Side-chain changes in an antibody Fv designed against gamma-glutamylaminecyclotransferase

A helical lysine, met by a cluster of antibody aspartates, marks the modelled binding site on gamma-glutamylaminecyclotransferase. The site also takes in histidines, a nonpolar stretch of strand and charged loops.

Target sequence: MAHIFVYGTLKRGQPNHKVMLDHSHGLAAFRGRGCTVESFPLVIAGEHNIPWLLYLPGKGHCVTGEIYEVDEQMLRFLDDFEDCPSMYQRTALQVQVLEWEGDGDPGDSVQCFVYTTATYAPEWLFLPYHESYDSEGPHGLRYNPRENR

Starting Fv: VH: DVQLQESGPSLVKPSQTLSLTCSVTGDSITRQQWSWIRKFPGNRLEYMGYVDFDGDTGYNPSLKSRISITRDTSKNQYYLDLNSVTTEDTATYYCANEEFRYWGQGTLVTVSA VL: DIVLTQSPATLSVTPGNSVSLSCRASQSIREVLHWYQQKSHESPRLLIKFATLKLSGIPSRFSGSGSGTDFTLSINSVETEDFGMYFCQQLYEFPLTFGGGTKLEIK

The predicted pose of the binder on its target:
């Protein structure tokens, strides 16, 4: 089992959350909420309004999201779902724990895998930086689901 | 923390529609899947169905022709309608969140002439 | 529908002794099984999700094990507050189903 931090469309109430609920992919158990210990740019970019966590530590915000425990099968599925390593890279980051449902004390932070990208168009650095993602948020950049492309 | 509370009539006549409300506080109902479960006399639990964060529903096939689950996002409430009830629908009805961590306290509904 | 068979139906125990509660599935559900405690006049309380993942606030004497078709809830050194009903639930395949329960009672 490994911890994964999701900040985008996989979160509860977001367009791809059903992927986390489908146990044919593997186990994904919600464990808590957190924010990244370091700041990162979270932008909504491209023609499909995809949220991206840009691997540029120290810029942007501490990004809020959800912590899941996943088995190896689910981790392999998510790597494929996120088109790793081409679109996203799975990066280990420290996540400050804001809410925790599991037994034991996780401490102040937990190491999580997070899907980030280090390869992005330079103009993305001038997009608005978000603290949290909502597809229906006031930014007006509604996510275009994969099934509609 | 999420809190759920069931409300509705405690007595319903056979052939009528059983209608219950689940009031949710501590989170928006648009952020999770929400369920109805009932417990019969004799401690048998039955999963009835859900309404999803985008408004889609799924119903236990044993109830599909009689059950409807809806929501009102402005009131942060979701609802159970069970049509054409019989005495066999007498049970304690619970609402619960997506991962079944938070449950309402339950409401006993008796179906009796 | 996936049938969950819990045994024994009733388990009488003296406080301080340890017990194991069984849940068997009619087909493999891998690890997609939750355990609940329900005391009289209360709603179900989720103890363990996905067979082994214990929630915060659940005493250390509770643990879950198993995969596939056979699952166990263990309670080491039962306390008087542990008496009540215990249910398993599968979430592997819709419709979700529950076991018939085990009543844990004082001997």
């Amino acid at each position: 089992m490994a911890h994964i931090f999701v900040y985008g469309t996989l979160k509860r109430g977001q367009p791809n959350h059903k992927v986390m609920l489908d146990h044919s992919h593997g186990l994904a158990a919600f464990r808590g909420r957190g924010c990244t210990v370091e700041s990162f740019p979270l932008v909504i970019a491209g023609e499909h309004n995809i949220p991206w966590l840009l691997y540029l530590p120290g810029k942007g915000h501490c990004v809020t999201g959800e912590i899941y425990e996943v088995d190896e099968q689910m981790l392999r599925f998510l790597d494929d779902f996120e088109d790793c390593p081409s679109m996203y890279q799975r990066t280990a980051l420290q996540v400050q724990v804001l809410e925790w449902e599991g037994d034991g004390d996780p401490g102040d932070s937990v190491q999580c895998f997070v899907y980030t990208t280090a390869t992005y168009a330079p103009e993305w650095l001038f997009l608005p930086y978000h603290e949290s993602y909502d597809s229906e948020g006031p930014h007006g950049l509604r996510y275009n689901p994969r099934e509609n492309r | 923390d999420v809190q759920l509370q069931e409300s509705g009539p405690s007595l319903v006549k056979p052939s009528q529609t059983l209608s219950l409300t689940c009031s949710v506080t501590g989170d928006s109902i648009t952020r999770q899947q929400w369920s109805w479960i009932r417990k019969f006399p004799g401690n048998r639990l039955e999963y009835m169905g859900y309404v999803d964060f985008d408004g889609d529903t799924g119903y236990n096939p044993s109830l599909k022709s009689r059950i409807s689950i809806t929501r009102d996002t402005s009131k942060n409430q979701y609802y159970l309608d069970l049509n054409s009830v019989t005495t066999e629908d007498t049970a304690t009805y619970y609402c619960a969140n997506e991962e079944f961590r938070y449950w309402g306290q339950g409401t006993l509904v008796t179906v009796s002439a | 529908d996936i049938v969950l068979t819990q045994s024994p139906a009733t388990l009488s125990v003296t406080p301080g002794n340890s017990v194991s509660l069984s849940c068997r599935a009619s087909q493999s559900i891998r690890e997609v099984l939750h355990w609940y405690q329900q005391k009289s006049h209360e709603s179900p309380r989720l103890l363990i999700k996905f067979a082994t993942l214990k929630l915060s606030g659940i005493p250390s004497r509770f643990s879950g094990s198993g995969s596939g078709t056979d699952f166990t809830l263990s309670i080491n050194s039962v306390e008087t507050e542990d008496f009540g009903m215990y249910f398993c639930q599968q979430l592997y395949e819709f419709p979700l189903t529950f076991g018939g329960g085990t009543k844990l009672e004082i001997k």

All structures and effects on binding are computed, not measured. Numbering is sequential along each chain and follows no antibody scheme. Each candidate derives from the parent, the best design so far.

Candidate 1 carries light-chain R30N/Y92L. Arg30 hydrogen-bonds to target Gln73, while Tyr92 has no stable partner. With these changes, the predicted hold on the target tightens, and the candidate becomes the parent. Asn30 gives up the hydrogen bond, but Leu92 rests against target His23, and light-chain Leu53 now meets target Glu69. Improved packing may outweigh the lost bond, although neither change is tested alone.

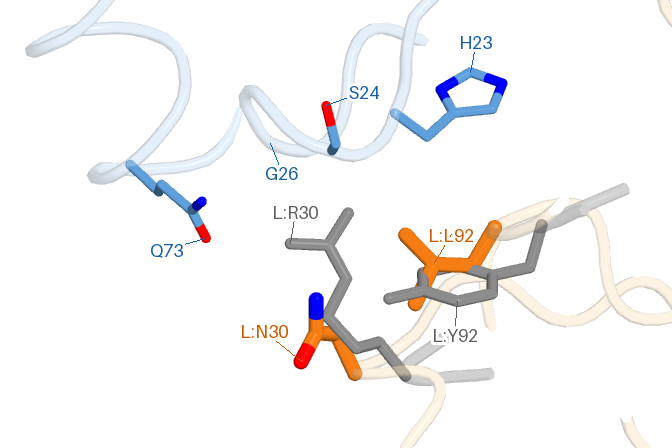
Light-chain R30N/Y92L near target His23 and Gln73, with old side chains gray, new ones orange and target residues blue. Here and below, any dashes link polar atoms that lie close in one sampled model; the text follows the consensus of the predictions, so the two can differ.

Candidate 2 combines heavy-chain R31Y with light-chain L55R/L92T. Arg31 shares a backbone hydrogen bond with target Gly13, Leu55 grazes the target's Glu101 loop, and Leu92 contacts target His23. The predicted binding verdict is much worsened. Tyr31 keeps the backbone bond and Arg55 remains peripheral, but Thr92 scarcely reaches His23. Lost packing there, along with lost heavy-chain contacts to target Arg12, may be responsible.

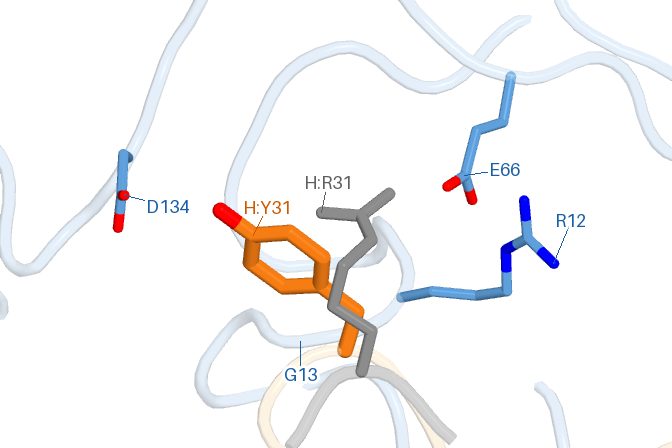
Heavy-chain R31Y near target Arg12, Gly13 and Glu66.

Candidate 3 pairs heavy-chain G58N with light-chain V32H. Gly58 has no regular contact, and Val32 touches target His23 and Leu27. For this variant, we expect binding on par with that of the parent, which is retained. Asn58 stays unengaged and His32 still meets His23, suggesting some tolerance at both positions.

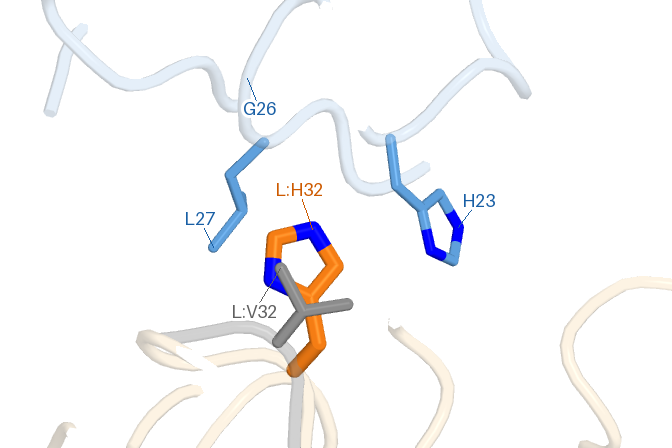
Light-chain V32H near target His23 and Leu27.

Candidate 4 joins heavy-chain R31Y to light-chain L91R. Arg31 bonds to the backbone of target Gly13, and Leu91 brushes target His23. The predicted binding outlook is negative. This time Tyr31 loses the backbone bond, while Arg91 finds no new partner. Heavy-chain Glu98 loses its salt bridge to target Arg12 in both R31Y candidates, hinting that tyrosine disturbs this region.

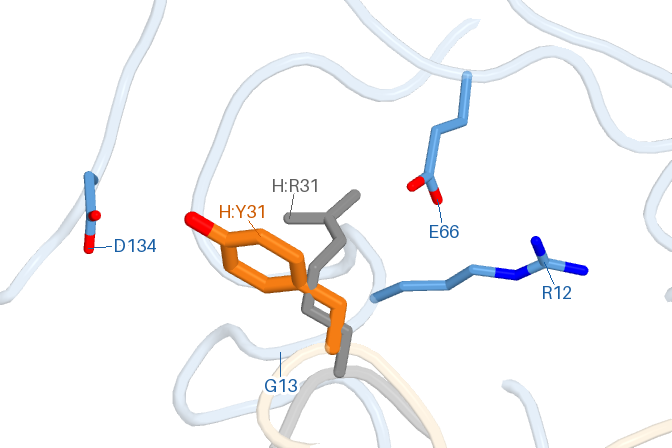
Heavy-chain R31Y beside target Arg12, Gly13 and Asp134.

Candidate 5 carries heavy-chain R101L and light-chain L53E. Arg101 forms a salt bridge with target Glu101, and Leu53 lies against target Glu69. With these changes, the modelled hold loosens greatly. Leu101 makes no lasting contact, whereas Glu53 pairs with target Arg31. That new pair apparently cannot offset removing the original bridge and placing an acid near Glu69.

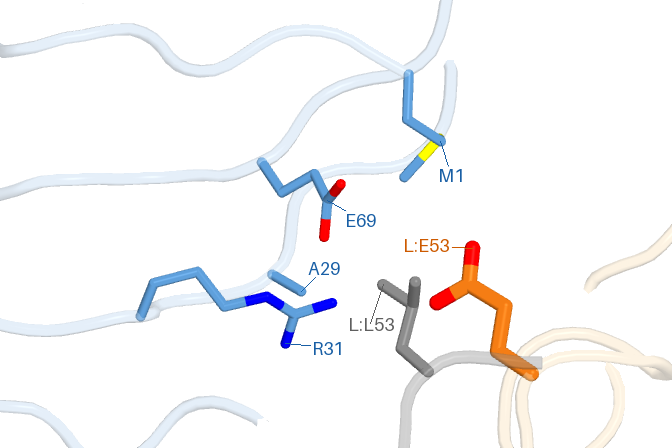
Light-chain L53E near target Arg31 and Glu69.

Candidate 6 introduces heavy-chain E99D and light-chain F94Q. Glu99 touches target Phe30, bonds to its backbone and lies near target Glu101; Phe94 has no stable partner. The computed binding verdict is improved, making this the parent. Asp99 trades the Phe30 contacts for a salt bridge with target Arg12, though it remains near Glu101. Since Gln94 is unengaged, the shorter acid is the likelier contributor, but its effect is not isolated.

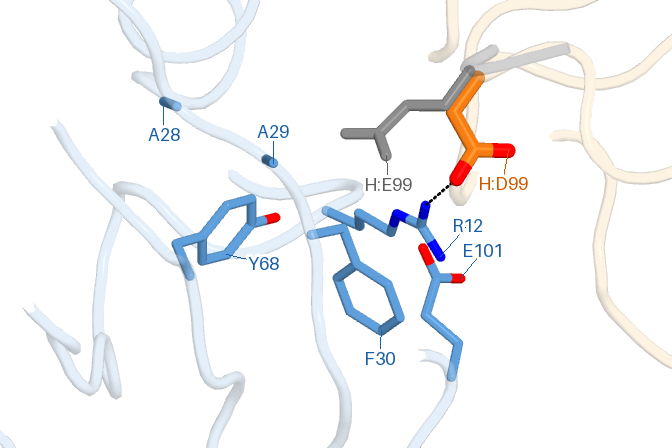
Heavy-chain E99D near target Arg12, Phe30 and Glu101.

Candidate 7 combines heavy-chain D52E/D54S with light-chain L92D. Both original aspartates pair with target Lys18, and Leu92 contacts target His23. For this variant, we expect binding far weaker than the parent's. None of the new residues holds a contact, and heavy-chain Asp56 also loses Lys18. The acidic cluster probably depends on geometry as well as charge, although lost His23 packing may contribute.

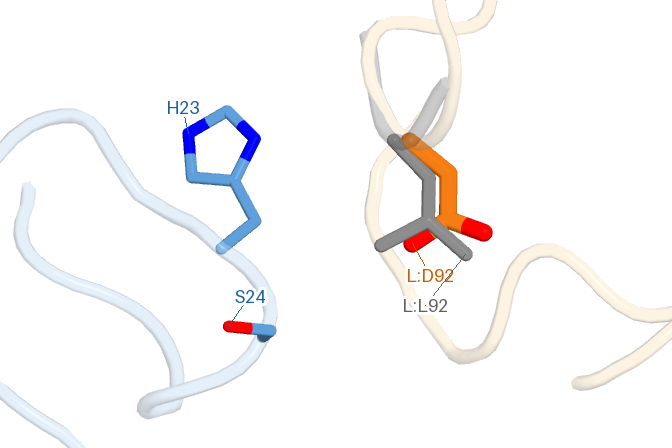
Light-chain L92D near target His23 and Ser24.

Candidate 8 carries heavy-chain T57I and light-chain E31K/V32A. Thr57 has no regular contact, Glu31 touches target Leu27, and Val32 touches target His23. The predicted binding outlook is positive, and these changes pass into the parent. Lys31 still meets Leu27, Ala32 only skims it, and Ile57 remains unengaged. These contacts do not explain the gain, though lysine may suit the vicinity of target Asp71 better than glutamate.

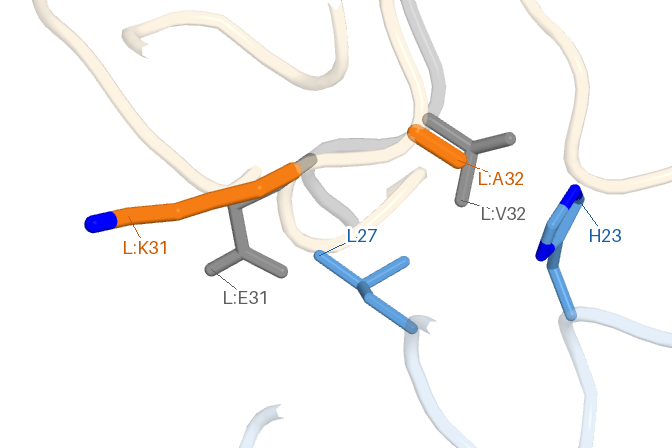
Light-chain E31K/V32A near target His23 and Leu27.

Candidate 9 pairs heavy-chain E98D with light-chain A32G. Glu98 bridges to target Arg12, hydrogen-bonds to target His17 and lies against target Leu21; Ala32 skims target Leu27. With these changes, the predicted hold loosens sharply. Asp98 keeps only the salt bridge, while Gly32 still skims Leu27. Glutamate's extra methylene seems necessary to reach the helix, although glycine could also make its own loop more flexible.

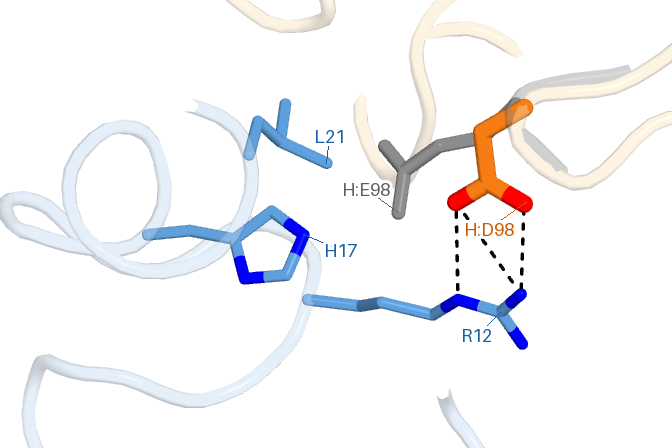
Heavy-chain E98D near target Arg12, His17 and Leu21.

Candidate 10 carries heavy-chain E98L/R101F. Glu98 engages target Arg12, His17 and Leu21, and Arg101 pairs with target Glu101. The modelled binding verdict is much worsened. Neither hydrophobic replacement finds a stable contact, and heavy-chain Arg31 forms new salt bridges with target Asp134 and Glu136. These apparently cannot replace the charge pairing supplied by CDR-H3.

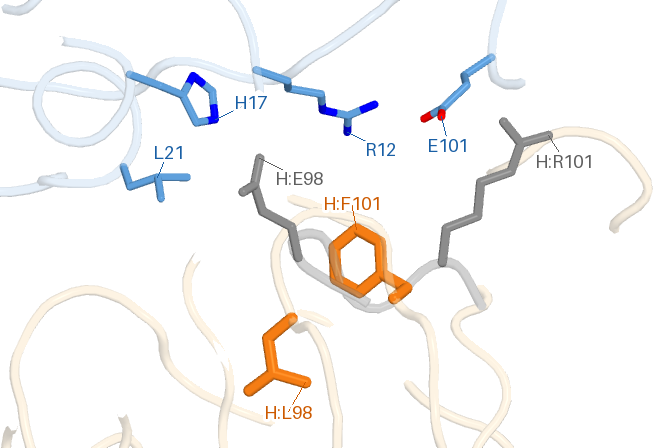
Heavy-chain E98L/R101F near target Arg12, His17, Leu21 and Glu101.

Candidate 11 introduces light-chain K31V/F50S. Lys31 touches target Leu27, while Phe50 covers target His23, Leu27, Ala28 and Ala29. For this variant, we expect weaker binding than the parent's. Val31 preserves the Leu27 contact, but Ser50 only grazes Ala29. Serine is probably too small and polar to cover this largely nonpolar patch.

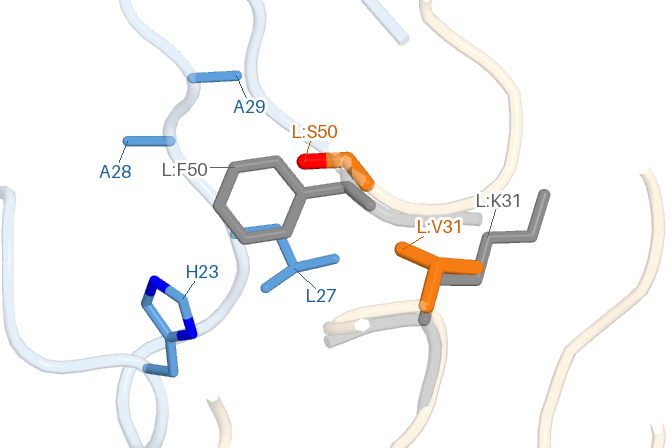
Light-chain K31V/F50S near target His23, Leu27, Ala28 and Ala29.

Candidate 12 combines heavy-chain F53D with light-chain N30Q/L55Y. Phe53 lies across target Gly13, His17 and Lys18; Asn30 and Leu55 make glancing contacts around target Gln73 and Glu101, respectively. The computed binding outlook is negative. Asp53 and Gln30 hardly touch the target, and Tyr55 meets Glu101 as light-chain Lys49 loses its salt bridge there. Either the missing phenyl ring or that lost bridge could account for the decline.

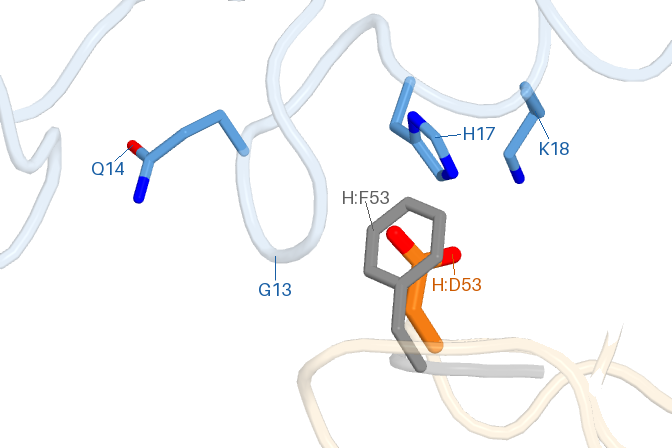
Heavy-chain F53D near target Gly13, His17 and Lys18.

Candidate 13 carries heavy-chain D52T and light-chain K49R/F50Y. Asp52 rests against target Lys18, Lys49 bonds to target Glu101 and the Phe30 backbone, and Phe50 covers the target's Leu27 patch. With these changes, the predicted hold loosens greatly. Thr52 disengages, and Arg49 keeps the backbone bond but loses the salt bridge and lies near target Arg31. These losses and the charge repulsion plausibly outweigh a new hydrogen bond from Tyr50 to target His23.

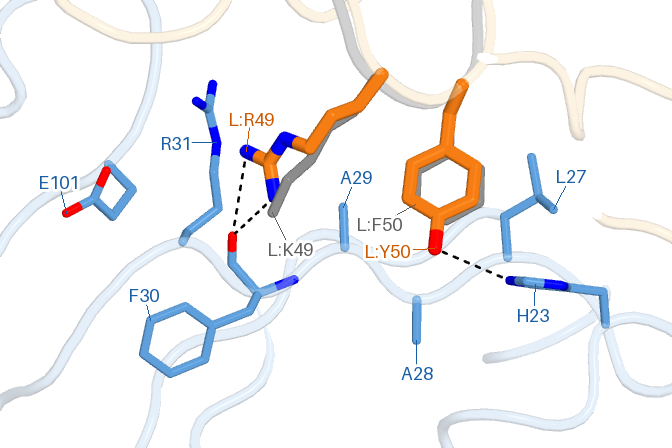
Light-chain K49R/F50Y near target His23, Phe30, Arg31 and Glu101.

Candidate 14 pairs heavy-chain D52W with light-chain N30W. Asp52 contacts target Lys18, and Asn30 brushes target Asp71 and Gln73. The predicted binding verdict is much worsened. Trp52 lies against target Lys18 and Leu21, while Trp30 remains marginal. The contacts alone do not explain the drop, but a bulky neutral ring may complement the lysine less well than an acid.

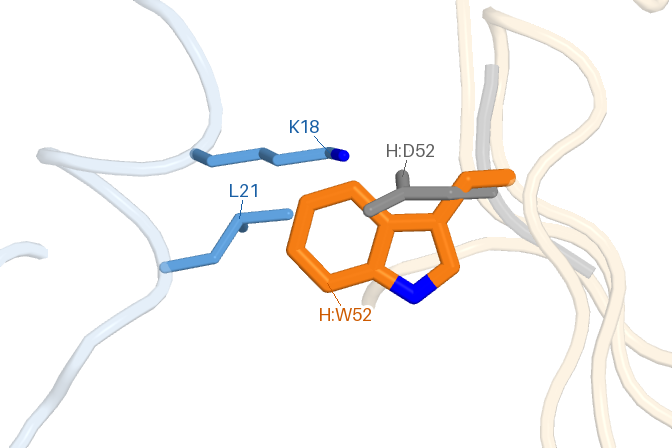
Heavy-chain D52W near target Lys18 and Leu21.

Candidate 15 joins heavy-chain R31I to light-chain L53Y. Arg31 bonds to target Gly13 and, in this parent, pairs with target Glu66; Leu53 touches target Glu69. For this variant, we expect binding far weaker than the parent's. Ile31 keeps the backbone bond and meets target Arg12 but loses the salt bridge. Tyr53 hydrogen-bonds to Glu69 and reaches target Met1 and Ala29. The lost charge pair may matter more than the added contacts, though the two changes cannot be separated.

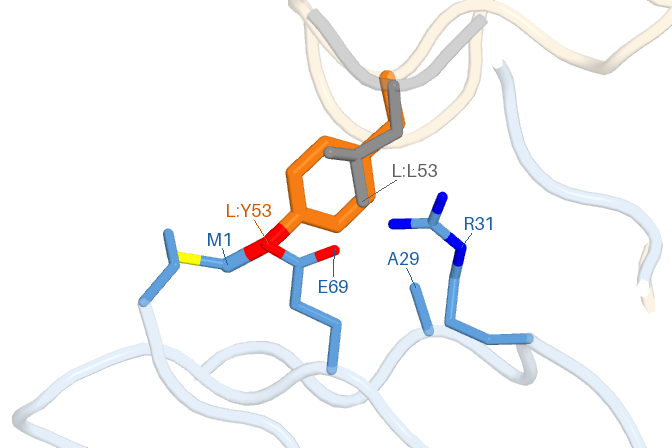
Light-chain L53Y near target Met1, Ala29 and Glu69.

The best design overall is candidate 8, which accumulates heavy-chain T57I/E99D and light-chain R30N/E31K/V32A/Y92L/F94Q. Its interface is modelled with confidence, and its predicted binding is far better than that of the starting Fv.

Final Fv: VH: DVQLQESGPSLVKPSQTLSLTCSVTGDSITRQQWSWIRKFPGNRLEYMGYVDFDGDIGYNPSLKSRISITRDTSKNQYYLDLNSVTTEDTATYYCANEDFRYWGQGTLVTVSA VL: DIVLTQSPATLSVTPGNSVSLSCRASQSINKALHWYQQKSHESPRLLIKFATLKLSGIPSRFSGSGSGTDFTLSINSVETEDFGMYFCQQLLEQPLTFGGGTKLEIK

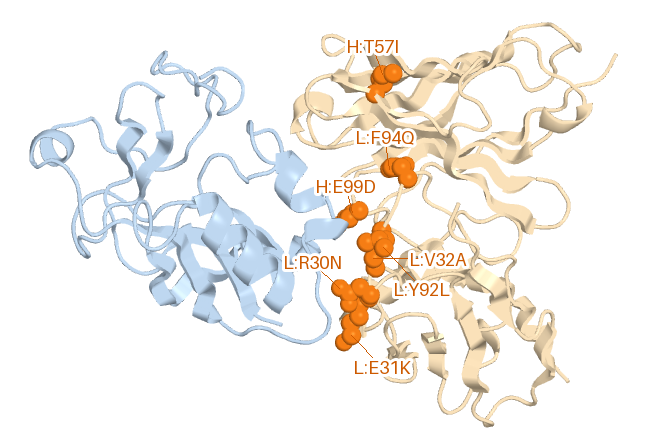
The whole final complex, with the target pale blue, the binder pale orange and side chains that differ from the start as orange spheres.

In the heavy chain, the predictions favor charges of suitable length: aspartates at 52, 54 and 56 around target Lys18, glutamate at 98 reaching target Arg12 and His17, and aspartate at 99 beside Arg12. They also favor heavy-chain arginines at 31 and 101, facing target Glu66 and Glu101, with light-chain Lys49 sharing the latter. For packing, they favor heavy-chain Phe53 against the target helix, light-chain Phe50 over target Leu27 to Ala29, and light-chain Leu92 against target His23. Light-chain position 32 appears more tolerant.

Because every candidate combines changes, these preferences remain inferences. The predictions argue against removing paired charges, resizing the acids at heavy-chain 52 and 98, or replacing packing residues with small polar ones, even when new contacts appear elsewhere.